The target is a DUF2116 family Zn-ribbon domain-containing protein from Campylobacterota.

Target sequence: MSHCPFCKKKIAMSKAFCSRNCKENYFQLISIQVPKPFLKRIFVFCSHEEREKEIEKFANRHGWRLDLLKNKIDELAIDYGYRKEN

Starting binder: GLSDKEARRLIREFRRKIFRAEKKYIILIKIKDPKEKEEFGEALIKEVNVLMADIFEAILLTRNKKLKRQLKILQAEAKDVHDMVVEIWEQQ

Predicted starting complex, target first:
């Protein structure tokens, strides 16, 4: 037995992913890179509304799902000190 | 896993899709209407992302080392197309 890298469900050893959706989402997850200057700009120099628009534009320009990008940005914001863990 | 026959078939398919994407990139850079260019570019980037994910899966499932190397080269070529489209947005 192996596990789907994205959803963690058990799958046959002959498979890499449980579905096309999981394959595409996992590939986006490992492909998302957020430049440090972009993070600084959206957290230091943008209002909340401007930041949301910039993130949406960035996602569209790379063809990434907005929710996956937002999750990555949230993680990096904590890592770089722009936000605090709760 | 993929047999050698299945992997060779996919390699031919991926090469064709990469050539198609490269031709679409050439069309994209010639589009003058900003709205048409944005729509075409967004569609192309999504197409290339799907192609890269499909190549990634084929790499994971291919056991033959020579065929796996060929697939990795194709993934790099698809990544180049993705990066070229992203570069257009950064110039605007």
């Amino acid at each position: 037995m192996s596990h789907c890298p994205f959803c963690k469900k058990k799958i046959a050893m002959s498979k890499a992913f449980c579905s096309r959706n999981c394959k595409e989402n996992y590939f986006q997850l490992i492909s998302i890179q957020v430049p440090k200057p972009f993070l600084k700009r959206i957290f230091v120099f943008c209002s909340h509304e401007e930041r949301e628009k910039e993130i949406e534009k960035f996602a569209n320009r790379h063809g990434w799902r907005l929710d996956l990008l937002k999750n990555k940005i949230d993680e990096l914001a904590i890592d770089y000190g722009y936000r605090k863990e709760n | 896993g993929l047999s050698d026959k299945e992997a060779r078939r996919l390699i031919r398919e991926f090469r064709r899709k990469i050539f198609r994407a490269e031709k679409k990139y050439i069309i994209l850079i010639k589009i003058k209407d900003p709205k048409e260019k944005e729509e075409f570019g967004e569609a192309l980037i999504k197409e290339v992302n799907v192609l890269m994910a499909d190549i990634f899966e084929a790499i994971l499932l291919t056991r033959n080392k020579k065929l796996k190397r060929q697939l990795k080269i194709l993934q790099a070529e698809a990544k180049d197309v993705h990066d070229m489209v992203v570069e257009i947005w950064e110039q605007q």

All structures and binding outcomes here are computed by a model, not measured.

Following I45A, in the binder's second helix, the complex is predicted to be more stable. Alanine touches the target's His62 just as isoleucine does, and the binder's Glu42 now also reaches the target's Asn60. The smaller side chain may let the helix settle closer. This mutant becomes the template, the design that further substitutions build on.

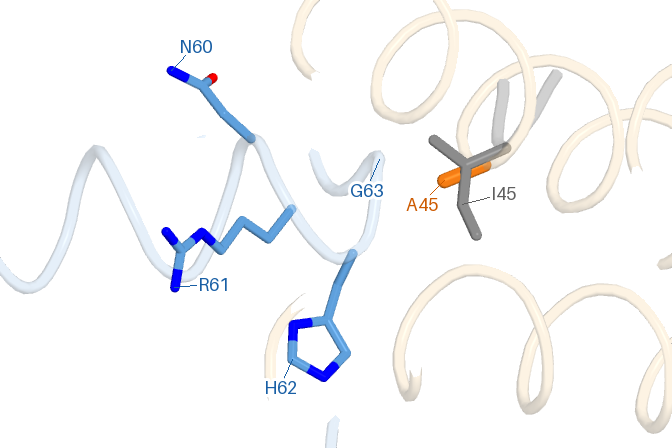
I45A beside the target's Asn60, Arg61, His62 and Gly63, with the old side chain gray, the new one orange and target residues blue. Throughout, dashed lines are the polar contacts of just the one model drawn; a bond that most other predictions lack is treated as absent in the text.

Together, N49D and L61H render the binder far less potent in the prediction, with no reliable bound arrangement. In the template, Asn49 hydrogen-bonds to the backbone of the target's His62 and Gly63, while Leu61 rests on the target's Lys15 and Ala16. Aspartate lacks asparagine's hydrogen-bond donor and histidine is more polar than leucine, so either could be responsible.

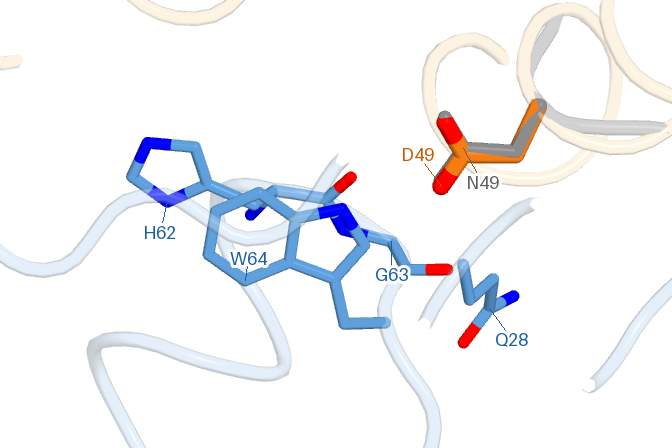
N49D, overlaid on the template's pose, near the target's His62, Gly63 and Trp64.

Here's what F56W does: it lowers predicted affinity. The binder's Phe56 sits against a hydrophobic patch formed by the target's Phe17, Tyr26, Phe27 and Ile30. Tryptophan touches the same residues, so the contacts don't explain the drop, though its larger ring may fit less comfortably.

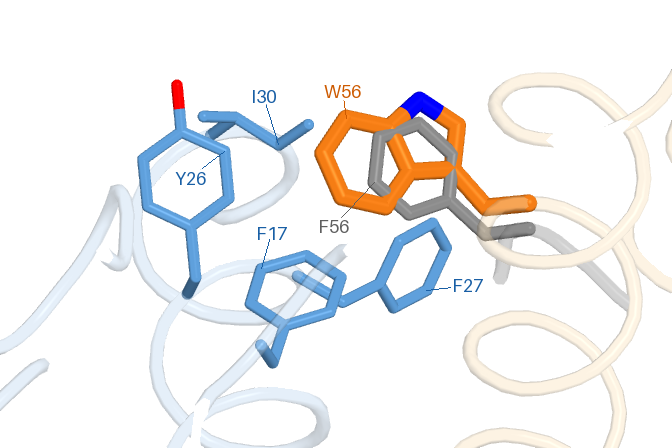
F56W among the target's Phe17, Tyr26, Phe27 and Ile30.

F56N is expected to bind far more loosely than the template, and the model cannot place it on the target with any certainty. A small polar amide is probably poor cover for the aromatic patch that phenylalanine occupies.

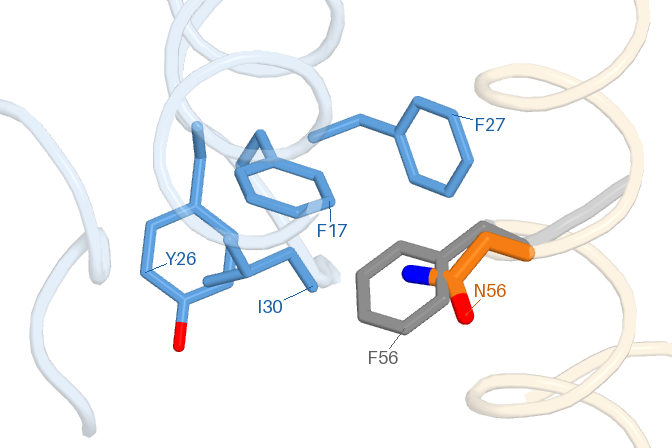
F56N, overlaid on the template's pose, with the target's Phe17, Tyr26, Phe27 and Ile30.

For N49H with F56D, the model expects binding to fall sharply and finds no convincing complex. The pair replaces the amide that bonds to the target's backbone and puts a negative charge where Phe56 meets hydrophobic side chains. The result with F56N suggests that losing the ring could be enough, leaving histidine's effect unknown.

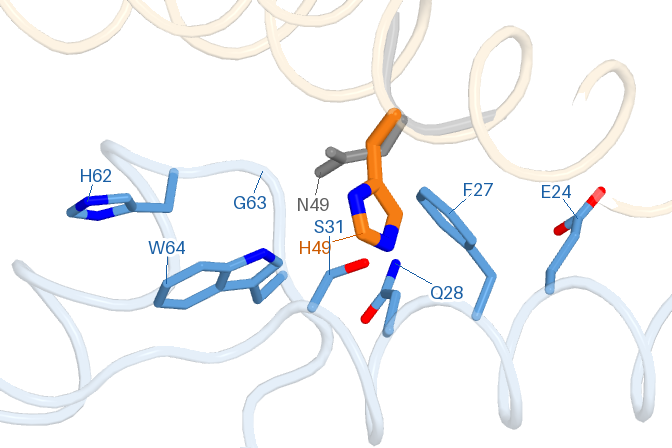
N49H, overlaid on the template's pose, near the target's Phe27, His62, Gly63 and Trp64.

Following F56L, the predicted complex is far less stable, without a dependable binding pose. Leucine is hydrophobic, but it is smaller than phenylalanine and has no flat face to offer the target's rings. Taken with tryptophan and asparagine, this suggests that the patch selects for size and shape as well as greasiness.

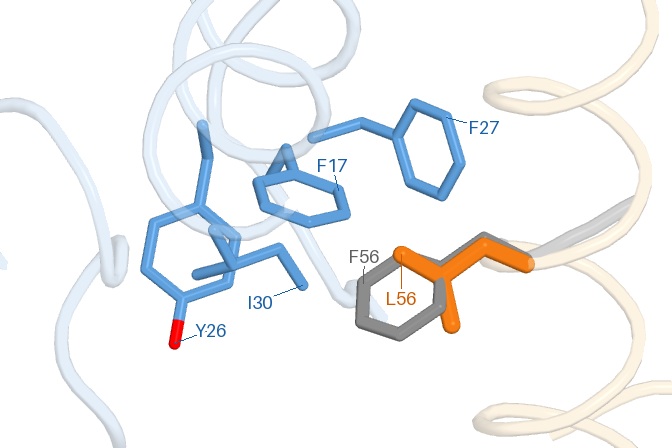
F56L, overlaid on the template's pose, facing the target's Phe17, Tyr26, Phe27 and Ile30.

E42Q renders the binder more potent, according to the model. Glutamine keeps glutamate's contact with the target's Asn60 while dropping the charge, and the binder's Glu38, a helical turn away, gains a salt bridge to the target's Arg61. Removing one acid may leave its neighbor better placed to pair with the arginine. Gln42 joins Ala45 in the template.

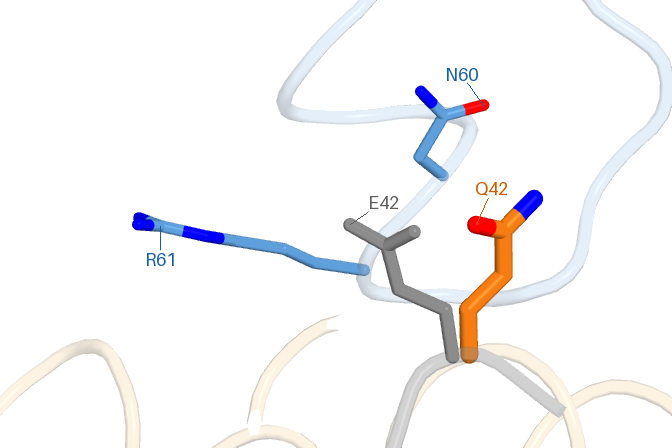
E42Q next to the target's Asn60 and Arg61.

With E57D, predicted affinity drops steeply. The binder's Glu57 does two jobs, forming a salt bridge with the target's Lys23 and lying against the target's Phe17. Aspartate, one carbon shorter, keeps the salt bridge but loses Phe17. Reach appears to matter here, and the charge alone is not enough.

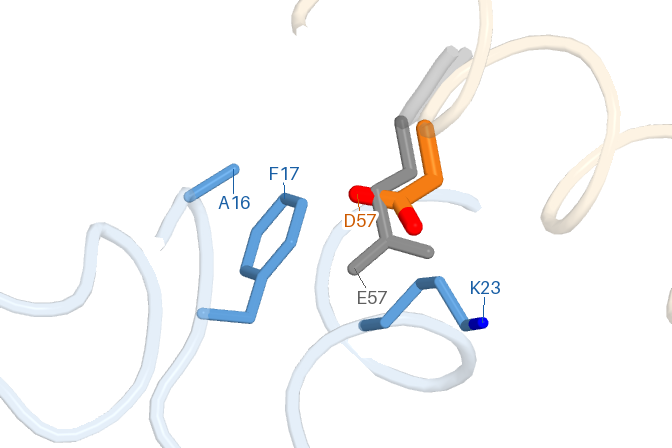
E57D with the target's Ala16, Phe17 and Lys23.

The double mutant V50A and L61E is predicted to be much looser than the template. Alanine only grazes the target's Glu24, which valine rests against. Glutamate at position 61 gives up the target's Lys15 but still touches Ala16 and hydrogen-bonds to its backbone, while the binder's Gly1 gains a backbone bond to the target's Ser14. The new bonds apparently fail to make up for the lost packing, though the blame can't be divided between the substitutions.

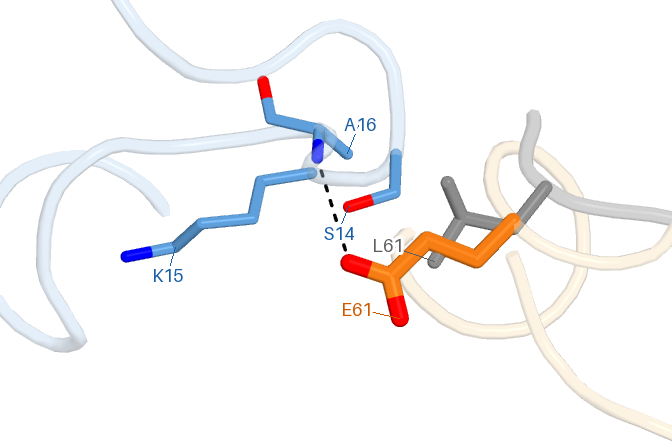
L61E beside the target's Ser14, Lys15 and Ala16.

For Q92Y, the model expects binding to hold roughly steady. Gln92, at the binder's C-terminal tip, only brushes the target's Arg61, and tyrosine finds no lasting partner. The position seems to contribute little, and the template keeps glutamine.

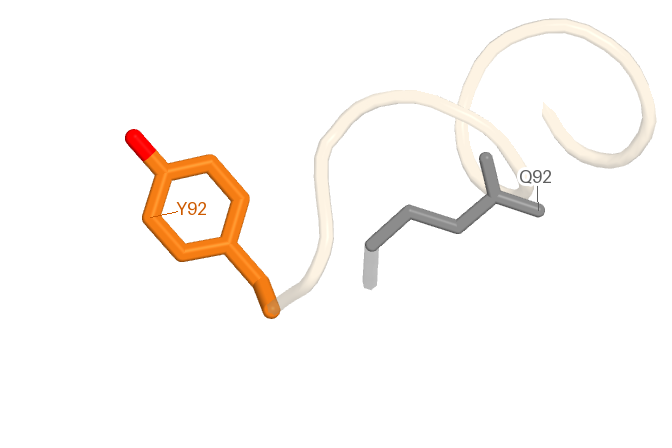
Q92Y, with the template overlaid on the mutant's pose and no target residue close enough to be drawn.

Following E57N and W89M, the modelled complex is far less stable and has no well-defined arrangement. Asparagine has neither the charge nor the length that Glu57 brings to the target's Lys23 and Phe17. Methionine replaces the third-helix tryptophan that leans on the target's Arg61. E57D makes position 57 a reasonable suspect, but this pair doesn't isolate it.

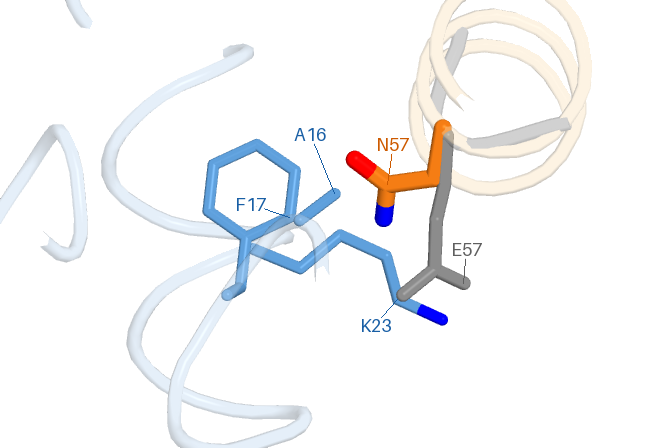
E57N, overlaid on the template's pose, near the target's Ala16, Phe17 and Lys23.

M52R and W89L together render the binder more potent in the prediction. Arginine lies against the target's Phe27 as methionine does, and its long, positively charged side chain can suit an aromatic face. Leucine preserves tryptophan's contact with the target's Arg61 and adds a hydrogen bond to that residue through its own backbone. Neither can take sole credit, and both enter the template.

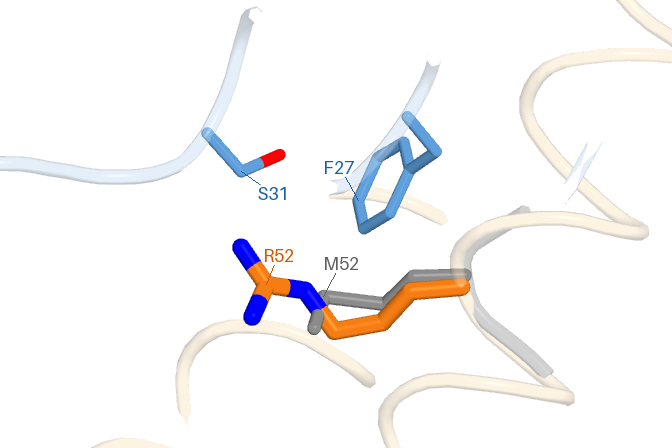
M52R beside the target's Phe27 and Ser31.

Here's what V50Y and A53V do: they lower predicted affinity. Tyrosine presses on the target's Glu24, which Val50 only skims in this template. Valine at position 53 adds the target's Lys23 to alanine's contacts with Glu24 and Phe27. Meanwhile, the binder's Glu57 loses the target's Phe17, so the combined bulk may nudge the helix out of position.

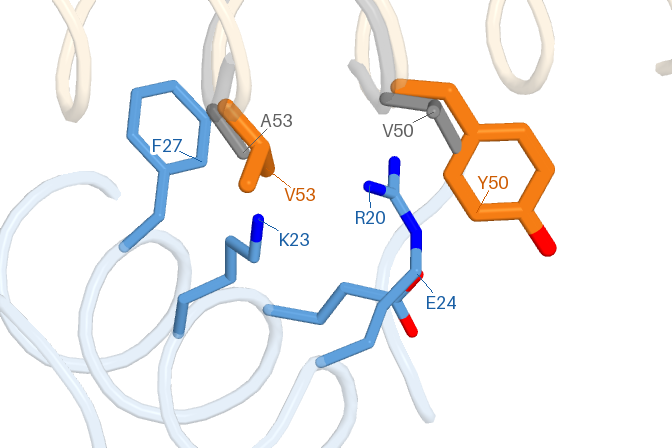
V50Y and A53V with the target's Arg20, Lys23, Glu24 and Phe27.

A45L is expected to bind far more loosely than the template. Leucine still touches the target's His62, but its neighbors suffer. The binder's Asn49 loses its hydrogen bond to the backbone of the target's Gly63, and the binder's His82 loses both its packing on His62 and its bond to that residue's backbone. As with the original isoleucine, a bulky side chain probably holds this end of the interface apart.

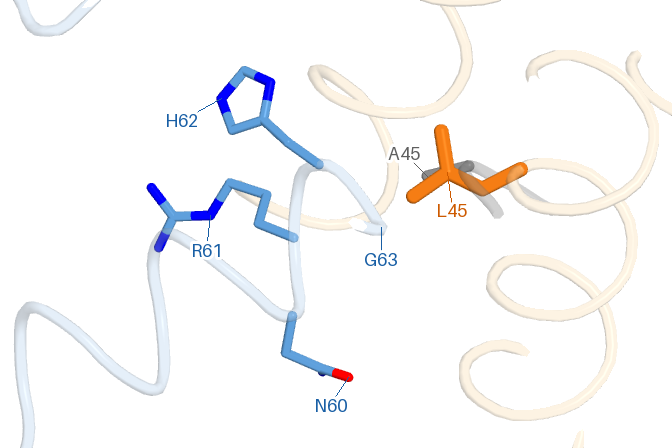
A45L against the target's Asn60, Arg61, His62 and Gly63.

For E57A, the model expects binding to fall sharply, and no trustworthy pose emerges. A methyl group cannot form a salt bridge with the target's Lys23 and is probably too short to reach Phe17, so both of glutamate's roles are likely to go unfilled.

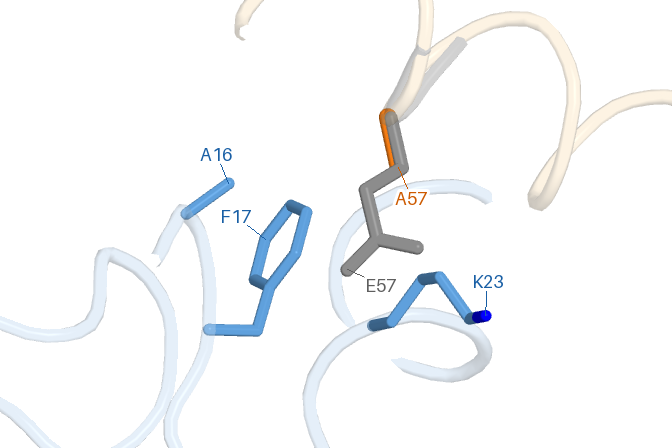
E57A, overlaid on the template's pose, with the target's Ala16, Phe17 and Lys23.

Following L61W, the predicted complex is less stable. Tryptophan keeps leucine's contacts with the target's Lys15 and Ala16 and extends to Ser14, and the binder's Val50 now rests on the target's Glu24. However, the binder's Leu60 comes away from Ala16. The large ring may gain its extra surface by displacing a well-seated neighbor.

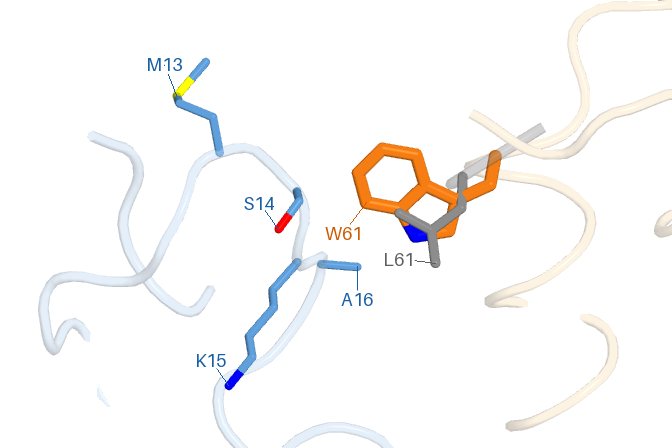
L61W alongside the target's Met13, Ser14, Lys15 and Ala16.

E38N with L61I renders the binder far less potent in the model, leaving its placement uncertain. Asparagine cannot form Glu38's salt bridge with the target's Arg61. Isoleucine branches closer to the backbone than leucine and may fit the target's Lys15 and Ala16 differently. Opposite ends of the interface change at once, so the cause is unresolved.

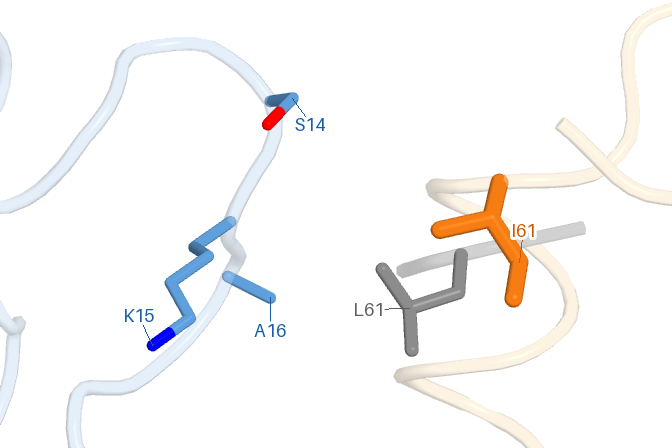
L61I near the target's Ser14, Lys15 and Ala16.

Q42H lowers predicted affinity. Histidine keeps glutamine's contact with the target's Asn60 and even adds a hydrogen bond to its backbone, so the contacts offer no explanation. An extra hydrogen bond does not guarantee a better prediction.

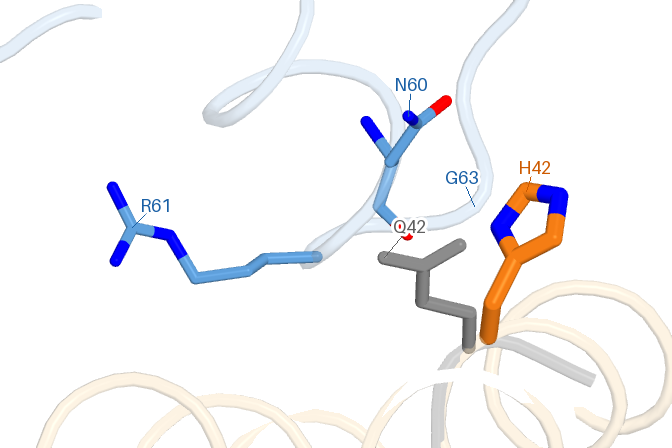
Q42H with the target's Asn60, Arg61 and Gly63.

E57Q with L89A is expected to be far looser than the template, with no credible docked arrangement. Glutamine matches glutamate's length but lacks the charge to pair with the target's Lys23, while alanine removes most of the side chain that meets the target's Arg61. Either loss could matter.

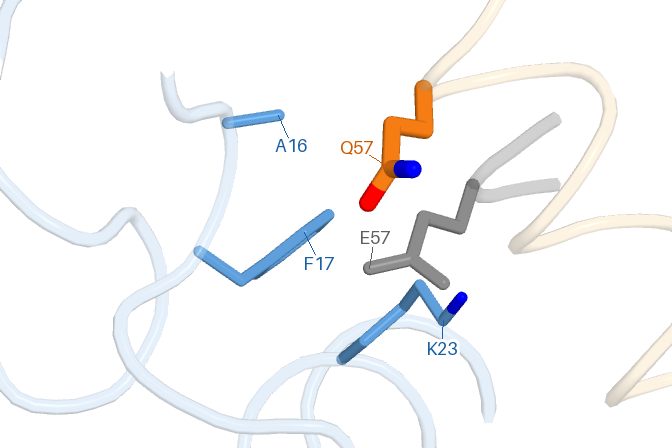
E57Q, overlaid on the template's pose, beside the target's Ala16, Phe17 and Lys23.

The best design carries E42Q, I45A, M52R and W89L, and it is predicted to bind far better than the starting binder.

Final binder: GLSDKEARRLIREFRRKIFRAEKKYIILIKIKDPKEKEEFGQALAKEVNVLRADIFEAILLTRNKKLKRQLKILQAEAKDVHDMVVEILEQQ

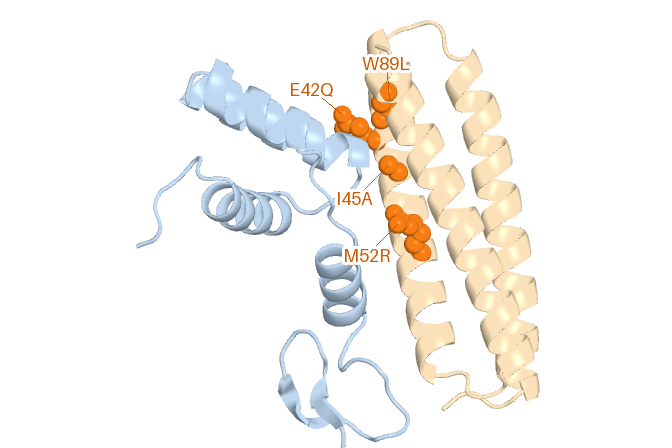
The whole final complex, with the target pale blue, the binder pale orange and side chains that differ from the start as orange spheres.

Against this target, the predictions favor a helix with phenylalanine at position 56, covering the target's Phe17, Tyr26, Phe27 and Ile30, and glutamate at 57, long enough to touch Phe17 while pairing with Lys23. Nearby, the binder's Asp54 forms salt bridges with the target's Arg20 and Lys23, though it is never varied. Leucines at 60 and 61 meet the target's loop around Ala16, and the modest Val50 and Ala53 fare better than a bulkier pair.

At the target's loop from Asn60 to Gly63, the predictions favor a small alanine at binder position 45 and a neutral glutamine at 42. These accompany backbone hydrogen bonds from the binder's Asn49 and His82, packing from its Val86, and a salt bridge from its Glu38 to the target's Arg61. The binder's Arg52 and Leu89 are favored as a pair. The changes to avoid are bulk at 45 or 61, a shorter or uncharged side chain at 57, and a smaller, larger or polar replacement at 56.